# Shaping an antibody against a Sutterellaceae transcriptional regulator

How can an antibody grip a small helical protein whose surface mixes greasy side chains, charged groups and exposed backbone? It has to cover the nonpolar parts without crowding them, while finding partners for the polar groups it buries. The target here is a transcriptional regulator from Sutterellaceae, or possibly one domain of it, and the binder is an antibody Fv.

Target: MTLDQFLKQVGRGSAKKLAEAVGVPTSNVSMWRSGKQRPPADKCKLIEQATLGAVTRKELRPDIFD

Starting design: VH: EVQLVESGGGLVQPGGSLRLSCAASGFTSDDYTMHWVRQAPGKGLEWVGAIDPDTGGTNYADSVKGRFTISADTSKNTAYLQMNSLRAEDTAVYYCARSVTYFGTWQIAYWGQGTLVTVSS VL: DIQMTQSPSSLSASVGDRVTITCRASQVIDHDLAWYQQKPGKAPKLLIYAHSMLFSGVPSRFSGSGSGTDFTLTISSLQPEDFATYYCQQSKSKPLTFGQGTKVEIK

This is the structural model for those sequences.
């Protein structure tokens, strides 16, 4: 699923929780979910782990991961 | 792939001691907490406690505080449960488990097979 | 401590039935609710995390919903392999606590 779909399904406060889990400001998560920026490769792995595989690194960066 | 293997269960008399081991493989040191969860025969799940292997920080359920100690040896990828002053009500299958802490809470996703501890005269 | 109360304690159902299990927390736990399935002699398996997120490899007939203190696990069409005991578990605060379990049996 997309990062935006995941965060909407979990509900309010989930973007802040994810930002804390991956060690970035909440604004970075906002840019990633809107598509204004793509997460770096190391953050893709952390997002995949923090979402227990619901948001995969391939979903986040198909140009890097297969 | 994460694998968790418990060992050290067995029969022990009341007042006795026993040490359980949990060997883990396929995890990274920067994104997990190790848990012990027990289940008495025919009963539900009870969280026993946890250790963050990076900081050594521990947490325990009230039912075991002062009697049980959780430790970890990161060089061996192994967590331990030292159980002292054992009572009949400690009889259970003991599971070790791993959680991810990156979402700001513990999400226990991986469980070992369990090891049976029987406290009986 | 946050107490978790499941309802019902047991139920009987037929293959194809829609099954609903509820879990109530004694305090607000936001999203910090998981559901586990356990078969006899086996370790629990994670089904649902963050109250509504399906864990990888879990069939889509399982779903979670709820908010605050009241949560629901739904099995949309019960299958033979779904006869098991189900537990909710909160991770909002320590100690972590489980519901007492709900046994789903064949009718």
């Amino acid at each position: 699923m997309t990062l935006d779909q995941f965060l909407k399904q979990v509900g309010r406060g989930s973007a802040k929780k994810l930002a804390e889990a991956v060690g970035v400001p909440t604004s970075n998560v906002s840019m990633w979910r809107s598509g204004k920026q793509r997460p770096p490769a190391d953050k893709c792995k952390l997002i995949e782990q923090a979402t227990l595989g619901a948001v995969t690194r391939k979903e986040l960066r198909p140009d890097i991961f297969d | 792939e994460v694998q968790l293997v418990e060992s050290g269960g067995g029969l022990v008399q009341p007042g006795g001691s026993l040490r359980l081991s949990c060997a883990a493989s396929g995890f990274t040191s920067d994104d997990y907490t190790m848990h012990w969860v027990r289940q008495a025969p025919g009963k539900g799940l009870e969280w026993v406690g946890a250790i963050d292997p990076d900081t050594g920080g521990t947490n325990y359920a009230d039912s075991v505080k002062g009697r049980f100690t959780i430790s970890a040896d990161t060089s061996k990828n192994t967590a331990y449960l030292q159980m002292n002053s054992l009572r009949a009500e400690d009889t259970a299958v003991y599971y070790c488990a791993r959680s991810v802490t990156y979402f700001g809470t513990w999400q226990i996703a991986y469980w070992g097979q369990g090891t049976l501890v029987t406290v009986s005269s | 401590d946050i107490q978790m109360t499941q309802s019902p304690s047991s139920l009987s159902a037929s293959v194809g039935d829609r099954v609903t299990i509820t879990c109530r927390a004694s305090q607000v736990i936001d999203h910090d609710l998981a559901w586990y399935q356990q078969k006899p002699g086996k370790a629990p398996k994670l089904l649902i995390y963050a109250h509504s997120m399906l864990f990888s490899g879990v069939p889509s007939r399982f779903s979670g919903s709820g908010s605050g203190t009241d949560f629901t696990l739904t099995i949309s069409s019960l299958q033979p392999e779904d006869f098991a005991t189900y537990y909710c578990q909160q991770s909002k605060s320590k100690p972590l606590t489980f519901g007492q379990g709900t046994k789903v049996e064949i009718k």

All structures and effects on binding come from computer prediction, so they are presumably reasonable guesses rather than measurements.

Binder residues are labelled heavy or light and numbered sequentially along each chain. Residues without a chain label belong to the target. Each round modifies the best design so far and is compared with it.

## Round 1: heavy F103D

Q: Heavy F103, in CDR-H3, rests against the target's F6, V10, S14 and K17. What happens when aspartate replaces it?

A: Predicted binding is essentially unchanged, and the starting design stays. The aspartate finds no lasting partner, and heavy Y102 loses touch with A50. The phenylalanine apparently contributes less than its contacts suggest.

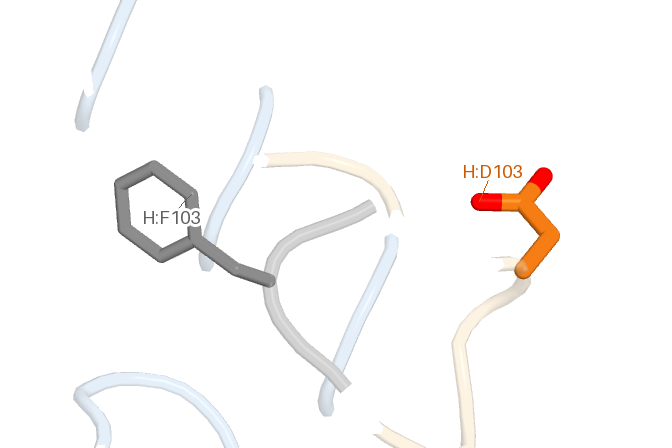
Heavy F103D, with the old binder overlaid on the new pose, the old side chain gray and the new one orange; target residues, blue in close-ups, are too distant to appear here. Only one of the repeated predictions is pictured each time, with dashes for its possible hydrogen bonds; the discussion ignores those that don't recur across predictions.

## Round 2: light Y49H + F55S

Q: Light Y49, a framework residue, lies against F6, T51 and L52 and hydrogen bonds to the T51 backbone. Light F55, in CDR-L2, also covers L52. How do histidine and serine fare?

A: The pair reduces predicted binding and is dropped. No reliable pose emerges. Losing aromatic surface around L52 is a plausible cause, though neither substitution can be blamed individually.

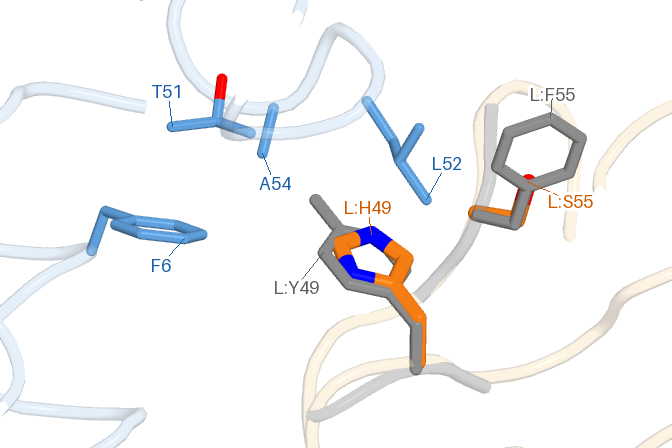
Light Y49H + F55S beside target F6, T51, L52 and A54.

## Round 3: light S52G

Q: Light S52, in CDR-L2, hydrogen bonds with Q9 through the backbone of each residue. Does its side chain matter?

A: Predicted binding is reduced with glycine, so serine stays. The complex cannot be placed with confidence. Glycine removes the hydroxyl and may loosen the loop that presents these bonds.

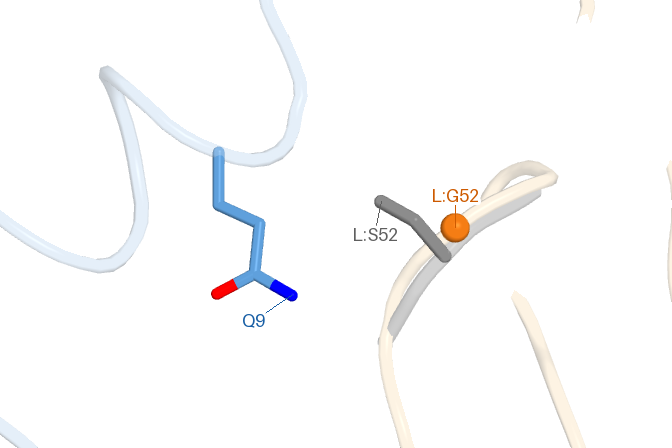
Light S52G beside target Q9.

## Round 4: heavy F103G

Q: Heavy F103 still touches F6, V10, S14 and K17. What if it loses its side chain altogether?

A: Predicted binding is improved, and this becomes the best design so far. Heavy G103 forms a backbone-to-backbone hydrogen bond with K17. Heavy Y102 now lies against K17 and bonds to the S14 backbone, while heavy Y32 meets Q49. Since aspartate gave no such gain, glycine's tiny size or flexibility probably lets the loop settle closer.

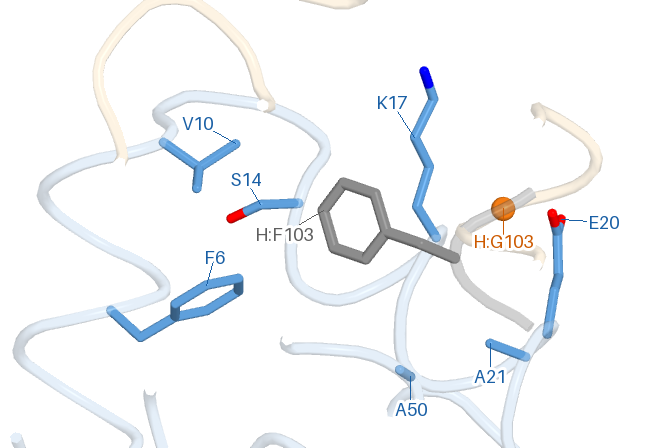
Heavy F103G with target F6, V10, S14, K17, E20, A21 and A50.

## Round 5: light Y49N

Q: Can asparagine take over from light Y49, which contacts F6, T51 and L52 and bonds to the T51 backbone?

A: This substitution reduces predicted binding and is set aside. Only the L52 contact remains at this position, and heavy D31 also loses a hydrogen bond to Q49. Asparagine is probably too short and polar to span the patch.

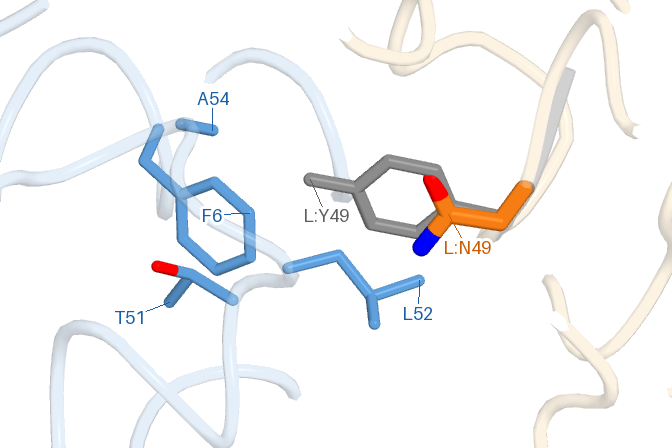
Light Y49N near target F6, T51, L52 and A54.

## Round 6: heavy A109L + light D32T

Q: Heavy A109, in CDR-H3, touches L52, and light D32, in CDR-L1, forms a salt bridge with K17. What do leucine and threonine do here?

A: Together they reduce predicted binding, and neither is kept. The leucine only grazes L52, and the threonine has no stable contact. Heavy Y32 leaves Q49, and heavy Y102 loses L18 and its bond to the S14 backbone. Either the missing K17 partner or a displaced CDR-H3 could be responsible.

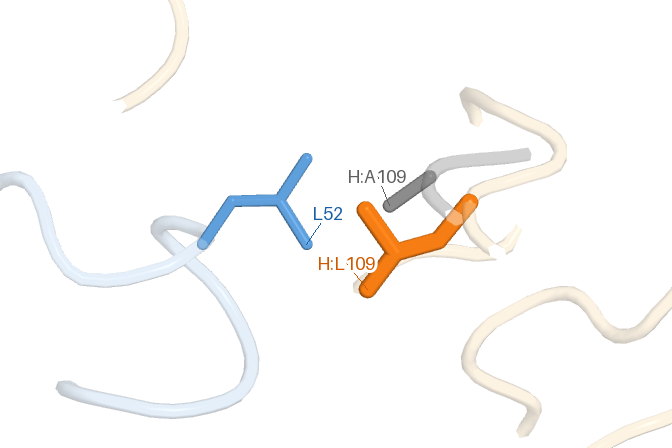
Heavy A109L beside target L52.

## Round 7: light Y49R

Q: Arginine is long and can donate hydrogen bonds. Can it replace light Y49 against F6, T51 and L52?

A: Predicted binding is sharply reduced, so tyrosine remains. The variant has no dependable pose. A flexible, charged side chain probably suits this largely nonpolar patch poorly.

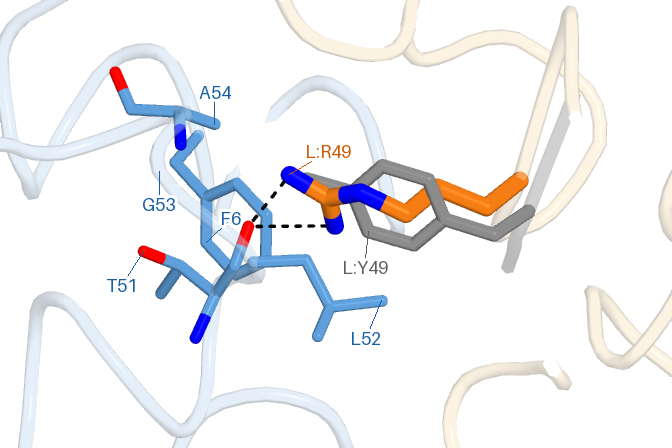
Light Y49R near target F6, T51, L52, G53 and A54.

## Round 8: light M53Y

Q: Light M53, in CDR-L2, nestles among M1, F6, Q9 and V10. What is the effect of tyrosine?

A: It greatly reduces predicted binding and is discarded. With no trustworthy pose, the cause is uncertain, but a broad, rigid ring may not fit where methionine can bend.

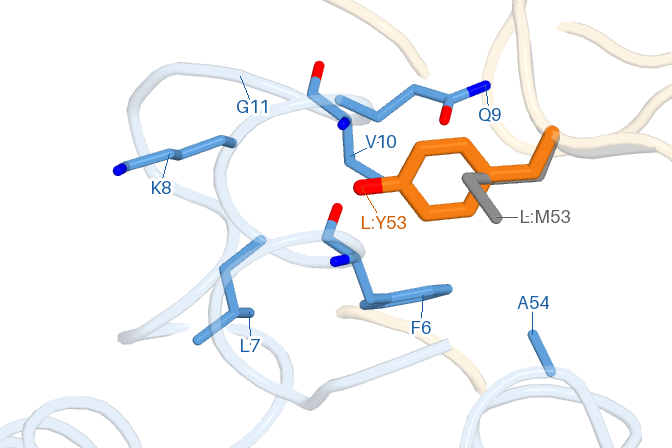
Light M53Y, overlaid on the earlier design's pose, with target residues including F6, Q9 and V10.

## Round 9: light H31N + M53I

Q: Light H31, in CDR-L1, currently leans on V10 and K17, while light M53 contacts M1, F6, Q9 and V10. How do asparagine and isoleucine compare?

A: The pair improves predicted binding, and both are carried forward. Light N31 hydrogen bonds to the V10 backbone, and light I53 sits against F6, Q9 and V10. The amide's bond and isoleucine's compact nonpolar shape could each help, but their shares cannot be separated.

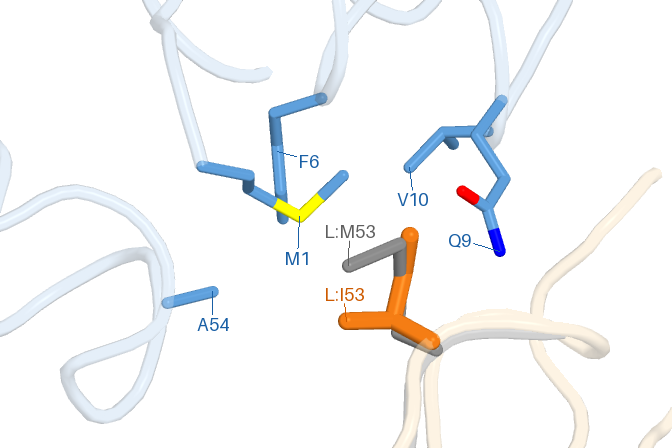
Light M53I among target M1, F6, Q9, V10 and A54.

## Round 10: heavy D31S

Q: Heavy D31, in CDR-H1, brushes Q49. What follows from changing it to serine?

A: Predicted binding is about unchanged, and aspartate is retained. Serine makes no persistent contact, suggesting that little depends on this edge position.

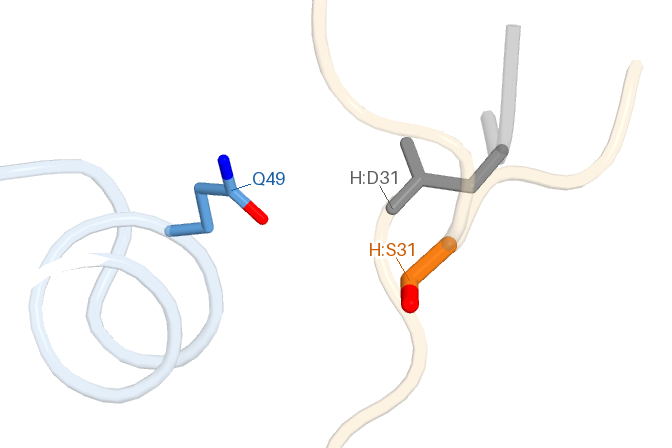
Heavy D31S near target Q49.

## Round 11: heavy T101E

Q: Heavy T101, in CDR-H3, has glancing contacts with A21 and A50. Does glutamate make a difference?

A: The result is practically unchanged predicted binding, so threonine stays. Glutamate just skims A21, whose methyl group offers nothing for a charge to pair with.

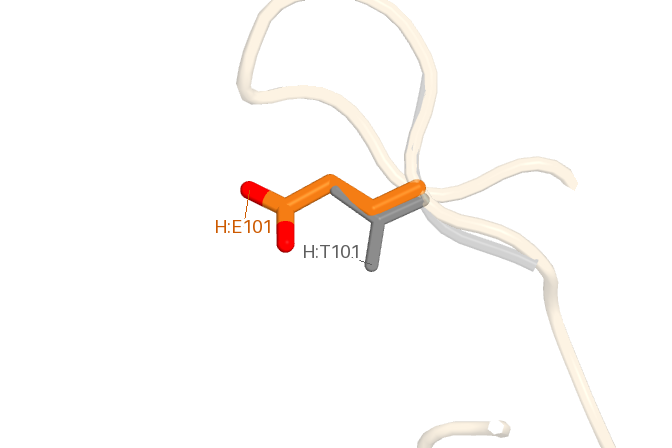
Heavy T101E, with no target residue near enough to be drawn.

## Round 12: light N31D

Q: Light N31 hydrogen bonds to the V10 backbone. What happens with aspartate, similar in shape but negatively charged?

A: Predicted binding is strongly reduced, and asparagine is kept. Aspartate touches V10 and gains a salt bridge with K17, but the backbone bond disappears. Unlike asparagine or histidine, it cannot normally donate a hydrogen bond to a carbonyl. Placing another acid between light D30 and light D32 may add to the cost.

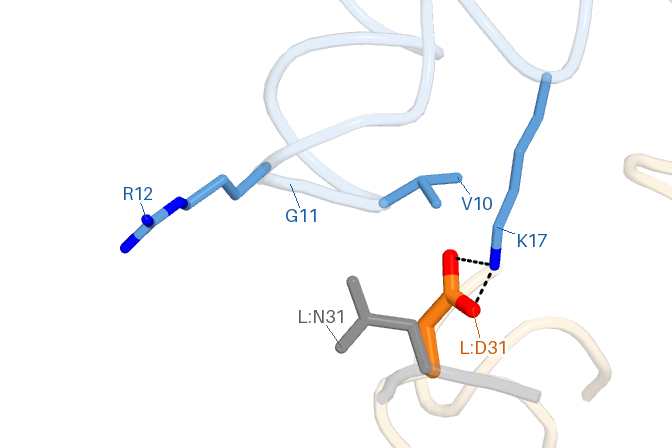
Light N31D with target V10, G11, R12 and K17.

## Round 13: heavy Y32E + light Y49W

Q: Heavy Y32, in CDR-H1, rests on Q49. Light Y49 covers F6, T51 and L52 and bonds to the T51 backbone. How do glutamate and tryptophan perform?

A: They leave predicted binding roughly unchanged and are not adopted. Glutamate hydrogen bonds to Q49, while tryptophan covers the same residues as tyrosine without its backbone bond. A large aromatic ring seems to preserve the packing, although the two substitutions could be offsetting each other.

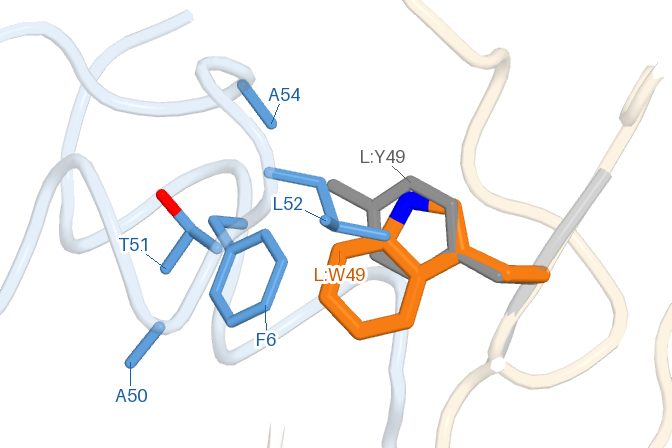
Light Y49W with target F6, A50, T51, L52 and A54.

## Round 14: heavy S29R

Q: Heavy S29, in CDR-H1, only just reaches Q49. What does the longer arginine do?

A: Predicted binding is nearly unchanged, so serine remains. Arginine settles on no target residue and probably stays in solvent.

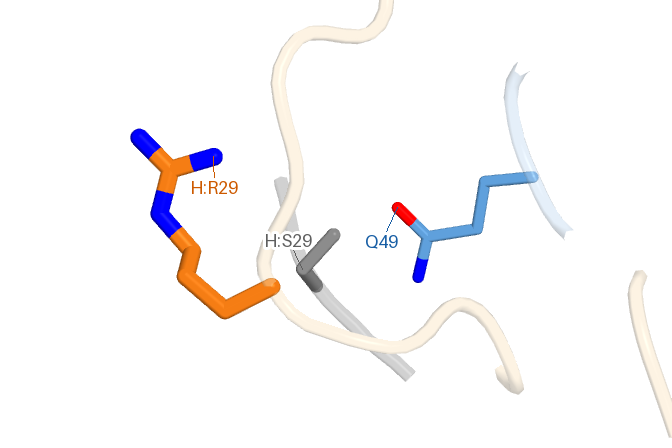
Heavy S29R near target Q49.

## Round 15: heavy A109Y

Q: Heavy A109 meets L52 with just a methyl group. What happens with tyrosine?

A: This improves predicted binding and gives a new best design so far. The partner is still L52, so the contacts alone do not explain the gain. The flat ring may cover that leucine more fully.

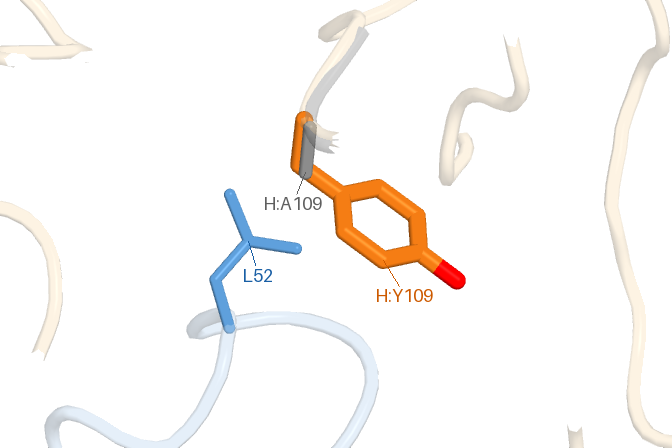
Heavy A109Y beside target L52.

## Round 16: heavy Y109L + light S52N

Q: Heavy Y109 lies against L52, and light S52 hydrogen bonds with Q9. How do leucine and asparagine serve in their places?

A: Predicted binding is reduced, and the pair is rejected. Leucine still touches L52, and asparagine keeps the Q9 bonds while adding packing there. However, light H51 loses its bond to the Q9 backbone and its packing against V10. The larger asparagine may nudge CDR-L2, or leucine may cover less than tyrosine; this round cannot distinguish them.

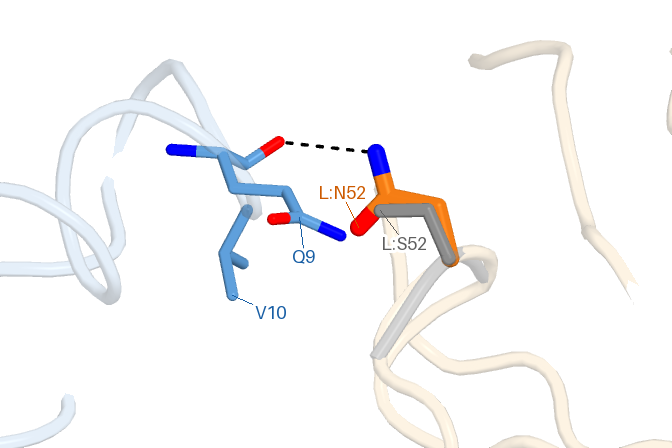
Light S52N beside target Q9 and V10.

## Round 17: light D32N

Q: Light D32 forms a salt bridge with K17. What if it becomes a neutral asparagine?

A: Predicted binding is virtually unchanged, and aspartate stays. A hydrogen bond to K17 replaces the salt bridge, suggesting that a well-placed polar partner is enough.

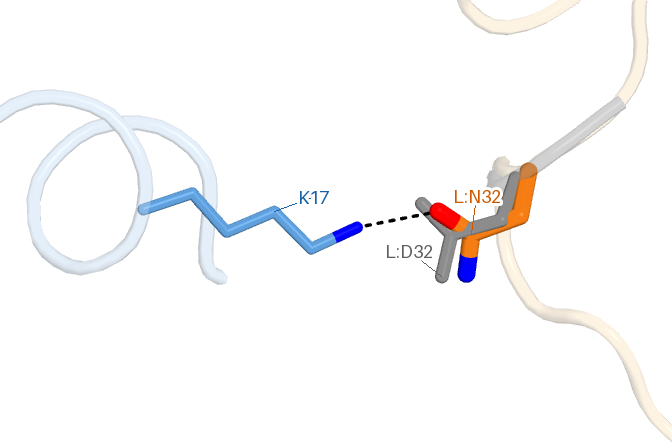
Light D32N beside target K17.

## The resulting design

The best design overall comes from round 15 and carries heavy F103G + A109Y and light H31N + M53I. Its predicted binding is greatly improved over the start, with moderate confidence in the modelled interface.

Final design: VH: EVQLVESGGGLVQPGGSLRLSCAASGFTSDDYTMHWVRQAPGKGLEWVGAIDPDTGGTNYADSVKGRFTISADTSKNTAYLQMNSLRAEDTAVYYCARSVTYGGTWQIYYWGQGTLVTVSS VL: DIQMTQSPSSLSASVGDRVTITCRASQVIDNDLAWYQQKPGKAPKLLIYAHSILFSGVPSRFSGSGSGTDFTLTISSLQPEDFATYYCQQSKSKPLTFGQGTKVEIK

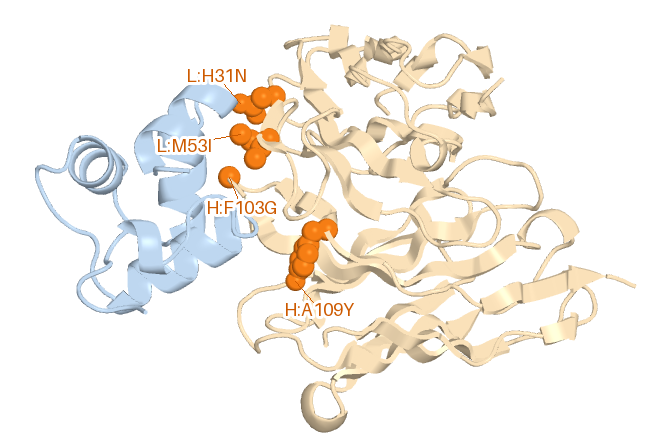
The whole final complex, with the target pale blue, the binder pale orange and side chains that differ from the start as orange spheres.

## What this target wants from a binder

The predictions favor nonpolar cover over F6, V10 and L52. Light 49 suits a large aromatic residue, with tyrosine also bonding to the T51 backbone. Heavy V100, heavy Y109 and light F55 join it around L52. Light 53 suits an aliphatic side chain such as isoleucine or methionine.

They also favor hydrogen bonds to the target's backbone. Light N31, light H51 and light S52 supply these around Q9 and V10. Glycine at heavy 103 bonds to the K17 backbone and appears to let heavy Y102 reach that of S14. The K17 side chain accepts either aspartate or asparagine at light 32.

The modelled results argue against asparagine or arginine at light 49, tyrosine at light 53, glycine at light 52, and aspartate at light 31, despite its salt bridge. The substitutions tried at the rim, at heavy 29, 31 and 101, make little predicted difference.